Designing a minibinder against a DUF4440 domain-containing protein

This site asks a binder to cover a chemically mixed surface. On the target, a DUF4440 domain-containing protein from Alphaproteobacteria, a helical stretch displays small, polar and charged side chains beside a strand and several loops. Any polar group buried there gives up water and needs something in return.

Target sequence: MTRIGQPDDTAQTPETAETDLLRQLTACETSVWEALVEGDADADAAALCDSFLGVYADGFAGKSDHCGQLGSGPTVTSYRLSLLRARALGCDHALLSYRADFTRPGQRAPEAMFVSSIWQRQTRQGARHPAPLWRNIFSQDTPADPADPEAAPPVG

Starting minibinder, 91 residues: MRKSEKITVKIDGKDKKVDVDIQENSKGYNIPIFFPDGNLIMLYDYRPKDSLKKKPLEPENVRAVYYTEDGQKELKEEDLKQILKAIEKLL

Computed backbone of the complex, before any changes:
Amino acid sequence: MTRIGQPDDTAQTPETAETDLLRQLTACETSVWEALVEGDADADAAALCDSFLGVYADGFAGKSDHCGQLGSGPTVTSYRLSLLRARALGCDHALLSYRADFTRPGQRAPEAMFVSSIWQRQTRQGARHPAPLWRNIFSQDTPADPADPEAAPPVG
Amino acid sequence: MRKSEKITVKIDGKDKKVDVDIQENSKGYNIPIFFPDGNLIMLYDYRPKDSLKKKPLEPENVRAVYYTEDGQKELKEEDLKQILKAIEKLL
């Protein structure tokens, strides 16, 4: 059970105007989470800009730090993304914000966080392609309470 | 290689026209499926590439992640099977 309608107070961005953007960024973000589940450093690296900056509880991380953590295998066992929303930040950048509930290898206790990710639209030279290519330039985690603050337990 | 297709799939007994974005990589295919209502199915088909003994695309040999307005949700196996039959024709 989600909050009454969308929880944003600005109501200035029509829901339908950003639906395609939301789904494109959700697809991109999901593939990064799948790379974490698979321990797939090459898939992770393919999703990140060379200039990627991650802001995490233990400090800043570049692309090589982010991909390098997968050298010892998967870092996520299971995950569920919810409350996803997207905002354009000009022509070539967009923000995806969402809640993640997840577990890590060797740990049974669930974790939760709110994530802000900024994706950069890539231009393909000489190619005609129906969908834009996106790469992640920024990600920041905000710790969240793994207990469901509003939703019913039946989804978990 | 990356290509877009428009196909019809059946969900809850109803036909829906979807946009499919087939993205080939070194492991196989990442396949976003965009629904007209804003729902999204991500398929990850990593069955062995170029294998002569390639198994049919089935729910147990593909990873599927389903999103609705309320976030990630379970997809009925019967619906997934029908979707996979349609997707396999494109691969």
């Amino acid at each position: 059970m989600t909050r009454i309608g969308q929880p944003d107070d600005t109501a200035q961005t029509p829901e339908t105007a950003e639906t395609d953007l939301l789904r494109q960024l959700t697809a991109c973000e999901t593939s990064v989470w799948e790379a974490l589940v698979e321990g797939d450093a090459d898939a992770d690296a393919a999703a990140l800009c060379d200039s990627f900056l991650g802001v995490y509880a233990d400090g800043f991380a570049g692309k090589s730090d982010h991909c390098g953590q997968l050298g010892s295998g998967p870092t996520v066992t299971s995950y569920r993304l919810s409350l996803l929303r997207a905002r354009a930040l000009g022509c070539d950048h967009a923000l995806l914000s969402y809640r993640a509930d997840f577990t890590r290898p060797g740990q049974r206790a669930p974790e939760a966080m709110f994530v802000s990710s900024i994706w950069q639209r890539q231009t393909r030279q000489g190619a005609r392609h129906p969908a834009p290519l996106w790469r992640n330039i920024f990600s920041q985690d905000t710790p969240a309470d793994p207990a469901d603050p509003e939703a019913a337990p039946p989804v978990g | 290689m990356r290509k877009s297709e428009k196909i019809t799939v059946k969900i809850d007994g109803k036909d829906k026209k979807v946009d499919v974005d087939i993205q080939e990589n070194s492991k196989g295919y990442n396949i976003p499926i965009f629904f007209p209502d804003g729902n999204l199915i991500m398929l990850y088909d990593y069955r062995p590439k170029d294998s002569l003994k390639k198994k049919p695309l089935e729910p147990e040999n593909v990873r599927a992640v389903y999103y609705t307005e309320d976030g990630q949700k379970e997809l009925k196996e019967e619906d997934l099977k029908q979707i996979l039959k349609a997707i396999e024709k494109l691969l």

Every verdict on binding is a prediction, and the structures too are computed rather than measured.

At the start, the binder lays its strands across the target helix. Binder Pro32, Phe34, Leu40, Met42, Tyr44, Val65 and Tyr67 cover the face running from target Arg23 to Glu34, while binder Arg63 and Lys27 form salt bridges with target Glu34 and Asp40, respectively. Each step makes one or more mutations in the running best binder and is compared with it.

Step 1. The binder with N30Q+Y67S is predicted to be a far weaker hit than the running best. Binder Tyr67 lies against target Thr26, Thr30, Leu81 and Leu84 and hydrogen-bonds to Thr30, whereas serine keeps no lasting contact. Binder Gln30 gains a hydrogen bond to target Ser31, which the asparagine only grazes. Losing the ring is a plausible cause, but the two mutations are not separated. Neither is kept.

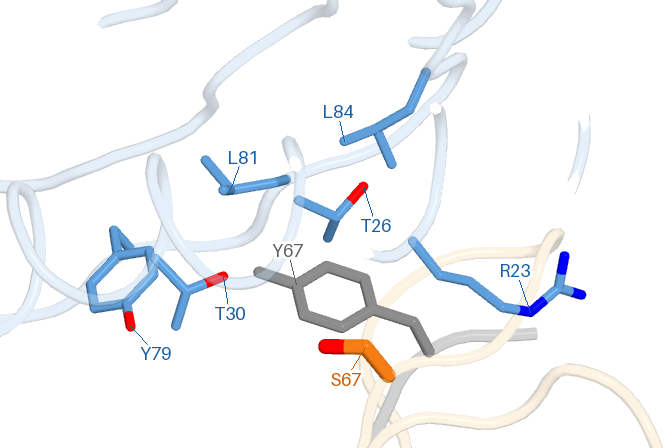
Y67S near target Thr26, Thr30, Leu81 and Leu84, with the old side chain gray, the new one orange and target residues blue. Throughout, dashed lines are the polar contacts of just the one model drawn; the discussion ignores those that don't recur across predictions.

Step 2. When R63Q is introduced, the modelled complex is much weaker. Binder Arg63 rests against target Glu34 and pairs with its charge, and the glutamine variant cannot be placed reliably on the target. A shorter, neutral side chain cannot form that salt bridge, which suggests that the charge pair helps anchor the binder. Arg63 stays.

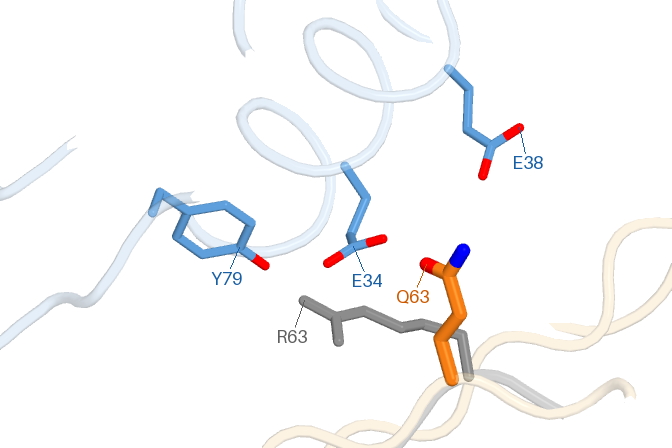
R63Q, overlaid on the earlier design's pose, with target Glu34, Glu38 and Tyr79.

Step 3. Here P32E+Y67G sharply lowers predicted binding. No dependable binding geometry emerges, so the new contacts are unknown. Binder Pro32 originally sits on target Ala27, whose methyl group offers nothing to a carboxylate, and glycine removes the whole side chain of binder Tyr67. Either mutation could be responsible, and both are dropped.

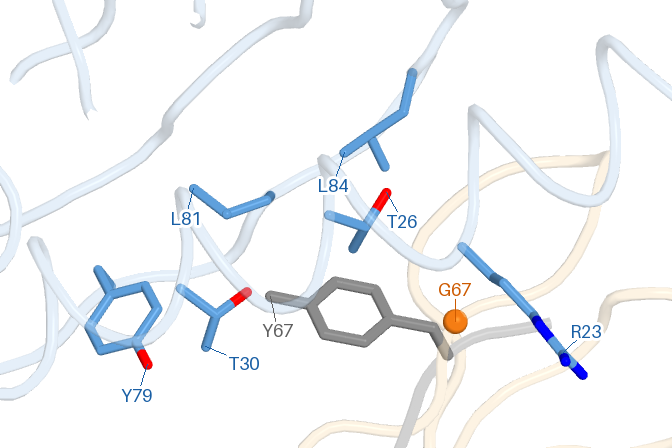
Y67G with target Thr26, Thr30, Leu81 and Leu84.

Step 4. With M42R+Y67F in place, the binder is predicted to fall far short of the running best. Its placement is again uncertain. Arginine brings a charge to where binder Met42 covers target Ala27 and Thr30, while phenylalanine lacks the hydroxyl for a hydrogen bond to that threonine. Both are plausible costs, but their shares are unknown. The starting design stands.

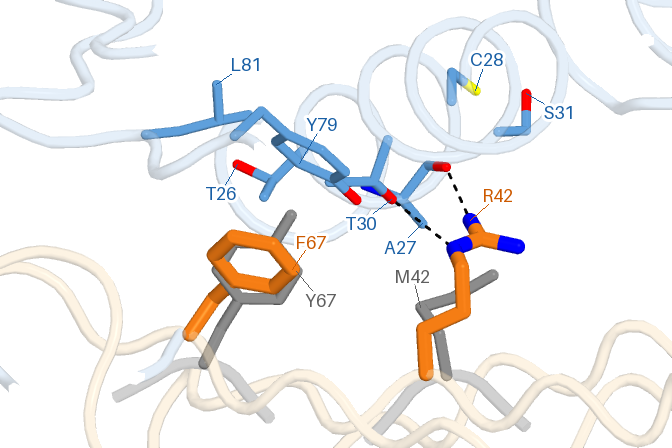
M42R+Y67F with target Thr26, Ala27, Thr30, Ser31 and Leu81.

Step 5. In the prediction, Y44Q+Y67R appears to compromise binding severely. Binder Tyr44 normally spans target Thr30, Ser31 and Glu34 and hydrogen-bonds to Ser31. With both this ring and binder Tyr67 replaced by flexible polar chains, the variant finds no convincing position, perhaps because too much packing surface is gone. The pair is discarded.

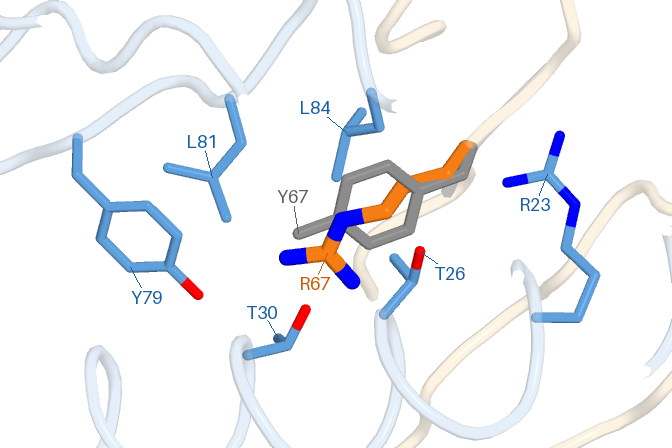
Y67R, overlaid on the earlier design's pose, with target Thr26, Thr30, Leu81 and Leu84.

Step 6. The binder with R63K+V65H is computed to be a weaker hit than the running best. Binder Lys63 preserves the salt bridge to target Glu34, and binder His65 meets target Tyr79 where valine met Thr30. Some contacts appear elsewhere, but binder Met42 and Tyr44 stop packing against target Thr30, and the salt bridge to target Asp40 is lost. The retained charge may explain why the setback is milder than with R63Q. Neither mutation is kept.

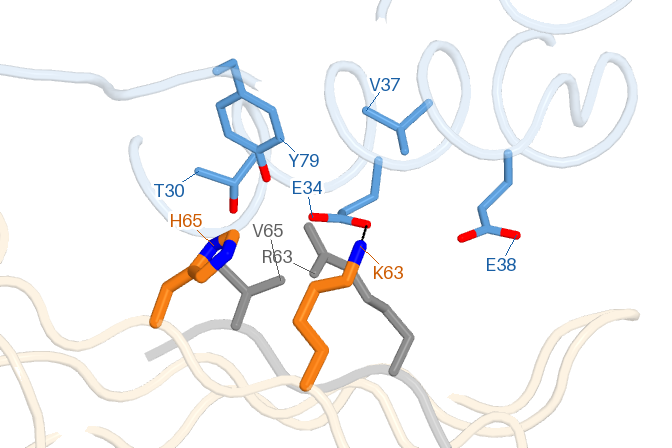
R63K+V65H with target Thr30, Glu34 and Tyr79.

Step 7. When D21W is introduced, the predicted complex is weaker. Binder Asp21 only brushes target His129 and Ala131, while tryptophan settles against target Gln24, Ala131 and Pro132. Meanwhile, binder Tyr44 loses its packing against target Thr30. Bulk at the edge may disturb the central fit, so added contact need not be a gain. Asp21 stays.

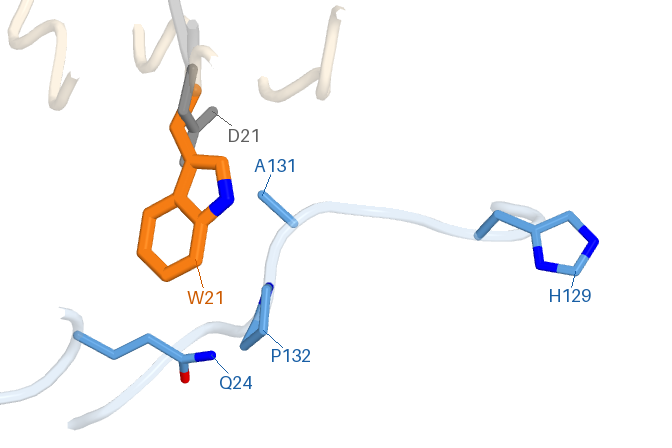
D21W with target Gln24, His129, Ala131 and Pro132.

Step 8. Here N30A+P32S lowers computed binding. Binder Ala30 gives up a faint contact with target Ser31, and binder Ser32 hardly reaches target Ala27, which proline covers. The salt bridge to target Asp40 also disappears. Poorer nonpolar cover of the helix is a reasonable explanation, though neither mutation is tested alone. Both are set aside.

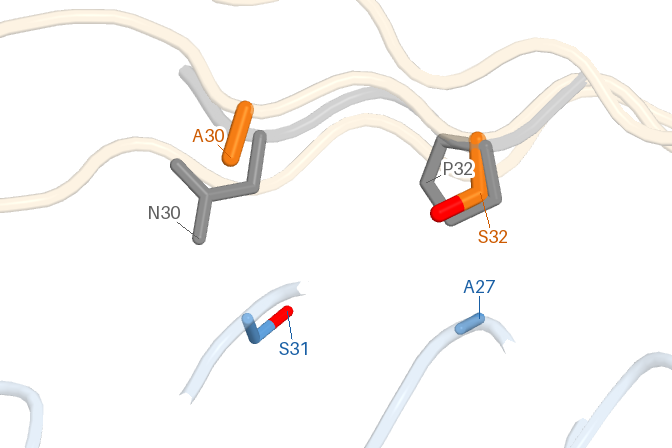
N30A+P32S with target Ala27 and Ser31.

Step 9. With Y67V in place, the binder is expected to underperform the running best. Valine still touches target Thr26, but it misses Thr30, Leu81 and Leu84 and has no hydroxyl. This single mutation shows that the tyrosine contributes, probably by reaching from the helix to the neighbouring leucines. The starting design remains the running best.

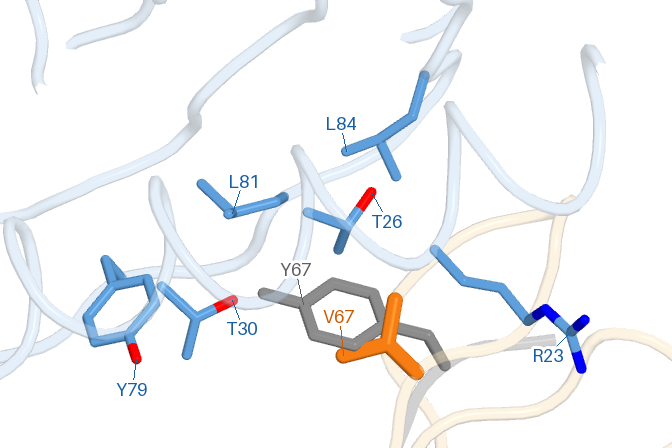
Y67V with target Thr26, Thr30, Leu81 and Leu84.

Step 10. In the prediction, Y46R appears to boost binding. Binder Tyr46, in a loop, has no persistent contact with the target. Arginine forms salt bridges with target Glu34 and Glu38 and lies along the latter. A long, positive side chain seems well matched to these acids, which sit one helical turn apart. Y46R is carried forward in the new running best.

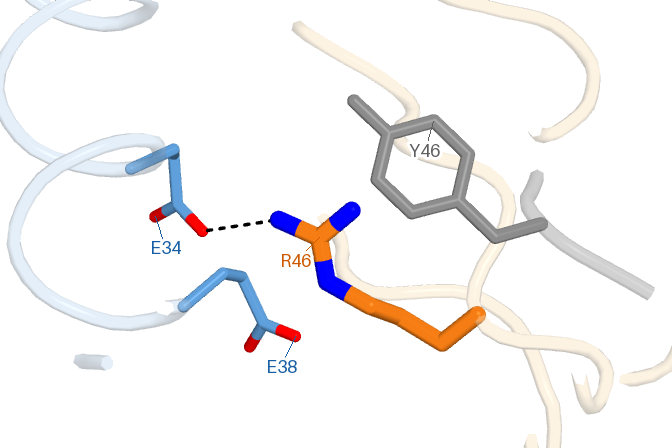
Y46R with target Glu34 and Glu38.

Step 11. The binder with R2Y+Q72R is predicted to be a much weaker hit than the running best. Binder Tyr2 lies against target His129 and Pro130, escaping the original arginine's closeness to target Arg124 but losing its hydrogen bond to His129. Binder Arg72 loses glutamine's backbone hydrogen bond with target Arg80 and puts a like charge beside it. Repulsion may contribute, although its effect is not isolated. Both mutations are dropped.

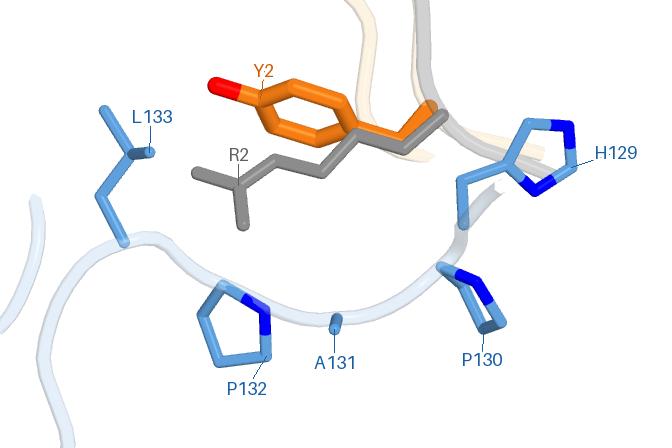
R2Y with the target loop from His129 to Leu133.

Step 12. When N30H is introduced, the modelled complex is far weaker. Neither asparagine nor histidine at binder position 30 holds a stable contact with the target, so the contacts do not explain this result. It does caution against blaming step 1 entirely on Y67S, since position 30 changes there too. Binder Asn30 stays.

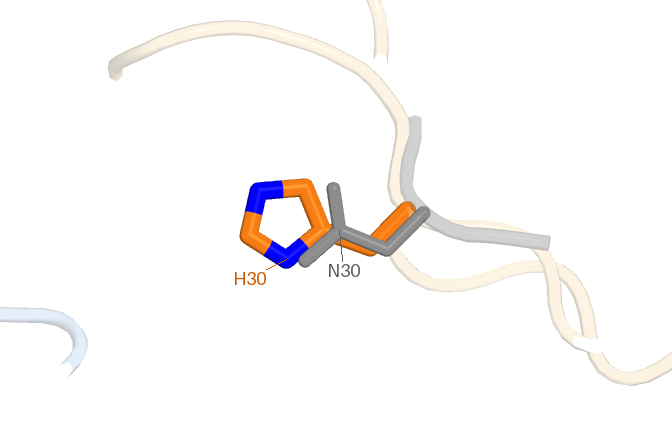
N30H, with no target residue near enough to be drawn.

Step 13. Here R46Q lowers predicted binding. Glutamine merely skims target Glu38, and the salt bridges to Glu34 and Glu38 vanish. Since neither tyrosine nor glutamine matches arginine here, positive charge is the likely source of its advantage, perhaps helped by its reach. Binder Arg46 is retained.

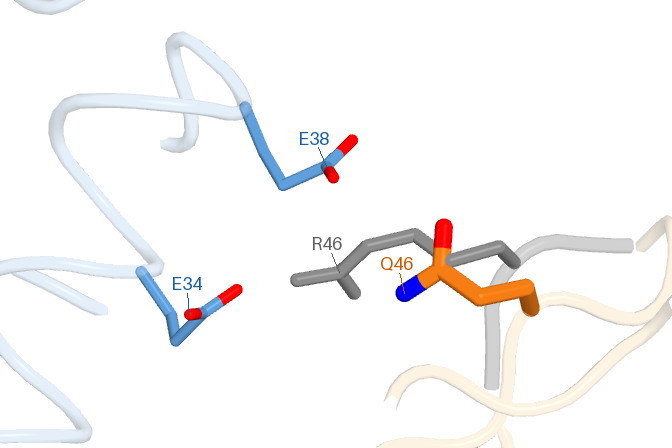
R46Q with target Glu34 and Glu38.

Step 14. With Y44S+E69Q in place, the binder is computed to underperform the running best by a wide margin. Serine loses the tyrosine's packing and hydrogen bonds along the helix, leaving a glancing contact with target Glu34. Binder Gln69 loses only the glutamate's marginal contact with target Arg23. The missing ring seems the likelier cause, though the pair cannot prove it. Neither is kept.

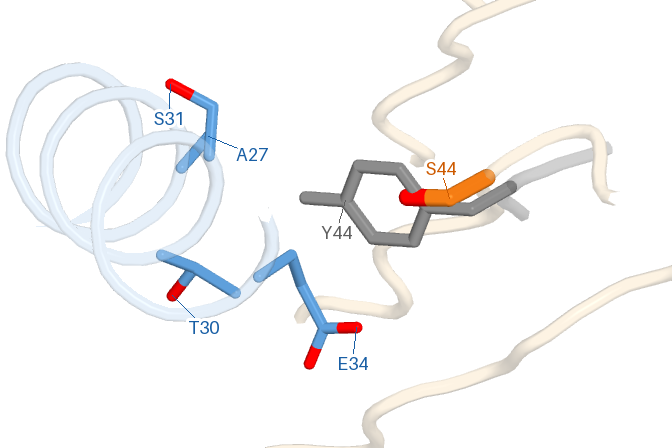
Y44S with target Ala27, Thr30, Ser31 and Glu34.

Step 15. In the prediction, Y44F+V65I appears to strengthen binding. Binder Phe44 still covers target Thr30, Ser31 and Glu34 without the hydrogen bonds to Ser31, and binder Ile65 meets target Tyr79 instead of Thr30. Elsewhere, binder Thr68 gains a backbone hydrogen bond with target Arg23, while binder Lys27 and Arg46 lose their salt bridges to target Asp40 and Glu34, respectively. The ring at position 44 seems to matter more than its hydroxyl, but neither mutation can take the credit alone. Both join the running best.

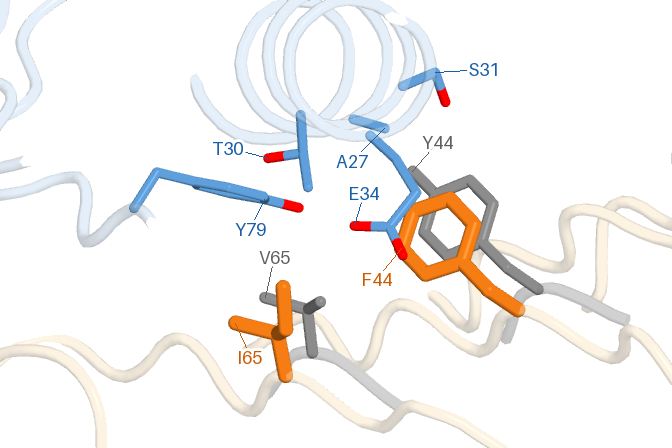
Y44F+V65I with target Thr30, Ser31, Glu34 and Tyr79.

Step 16. The binder with F34L+E69V is predicted to be a comparable hit to the running best. Binder Leu34 keeps phenylalanine's contact with target Arg23 but not with Gln24 or Ala27, and binder Val69 has no regular partner. Target Arg23 loses backbone hydrogen bonds with binder Gly38 and Thr68 and gains one with binder Phe35, which may partly compensate. The running best is unchanged.

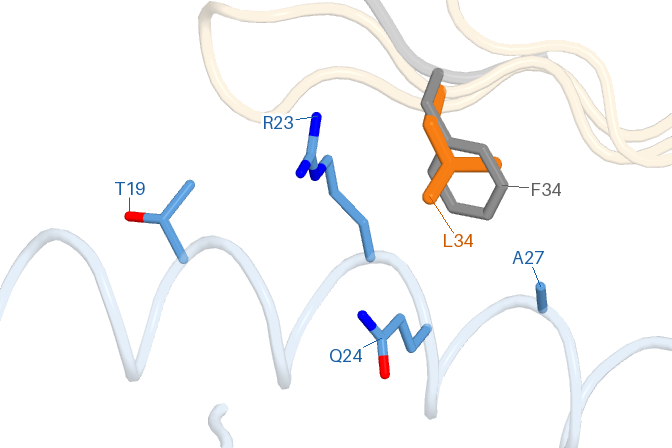
F34L with target Thr19, Arg23, Gln24 and Ala27.

The best design overall carries Y44F+Y46R+V65I. It is predicted to bind far better than the start, and its interface is modelled with confidence.

Final sequence: MRKSEKITVKIDGKDKKVDVDIQENSKGYNIPIFFPDGNLIMLFDRRPKDSLKKKPLEPENVRAIYYTEDGQKELKEEDLKQILKAIEKLL

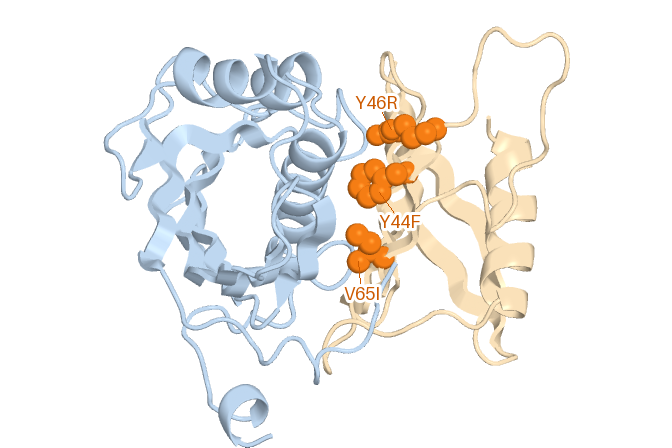
The whole final complex, with the target pale blue, the binder pale orange and side chains that differ from the start as orange spheres.

For this target, the predictions favor a largely nonpolar sheet over the helix, bordered by positive charge. On the binder, that means an aromatic ring at 44 over target Thr30, Ser31 and Glu34, and a tyrosine at 67 reaching target Thr26, Thr30 and Leu84. Binder Phe44 does well together with Ile65, which meets target Tyr79. Binder Pro32, Leu40 and Met42 complete the cover around target Ala27, while position 34 appears to accept leucine as well as phenylalanine. Arginines at binder 63 and 46 are favored opposite target Glu34 and Glu38.

The predictions argue against neutralizing either arginine, shrinking binder Tyr67, or placing tryptophan at binder 21 or histidine at 30. With less certainty, because the evidence comes from paired mutations, they also discourage nonaromatic polar side chains at binder 44, charged or polar ones over target Ala27, and a positive charge beside target Arg80.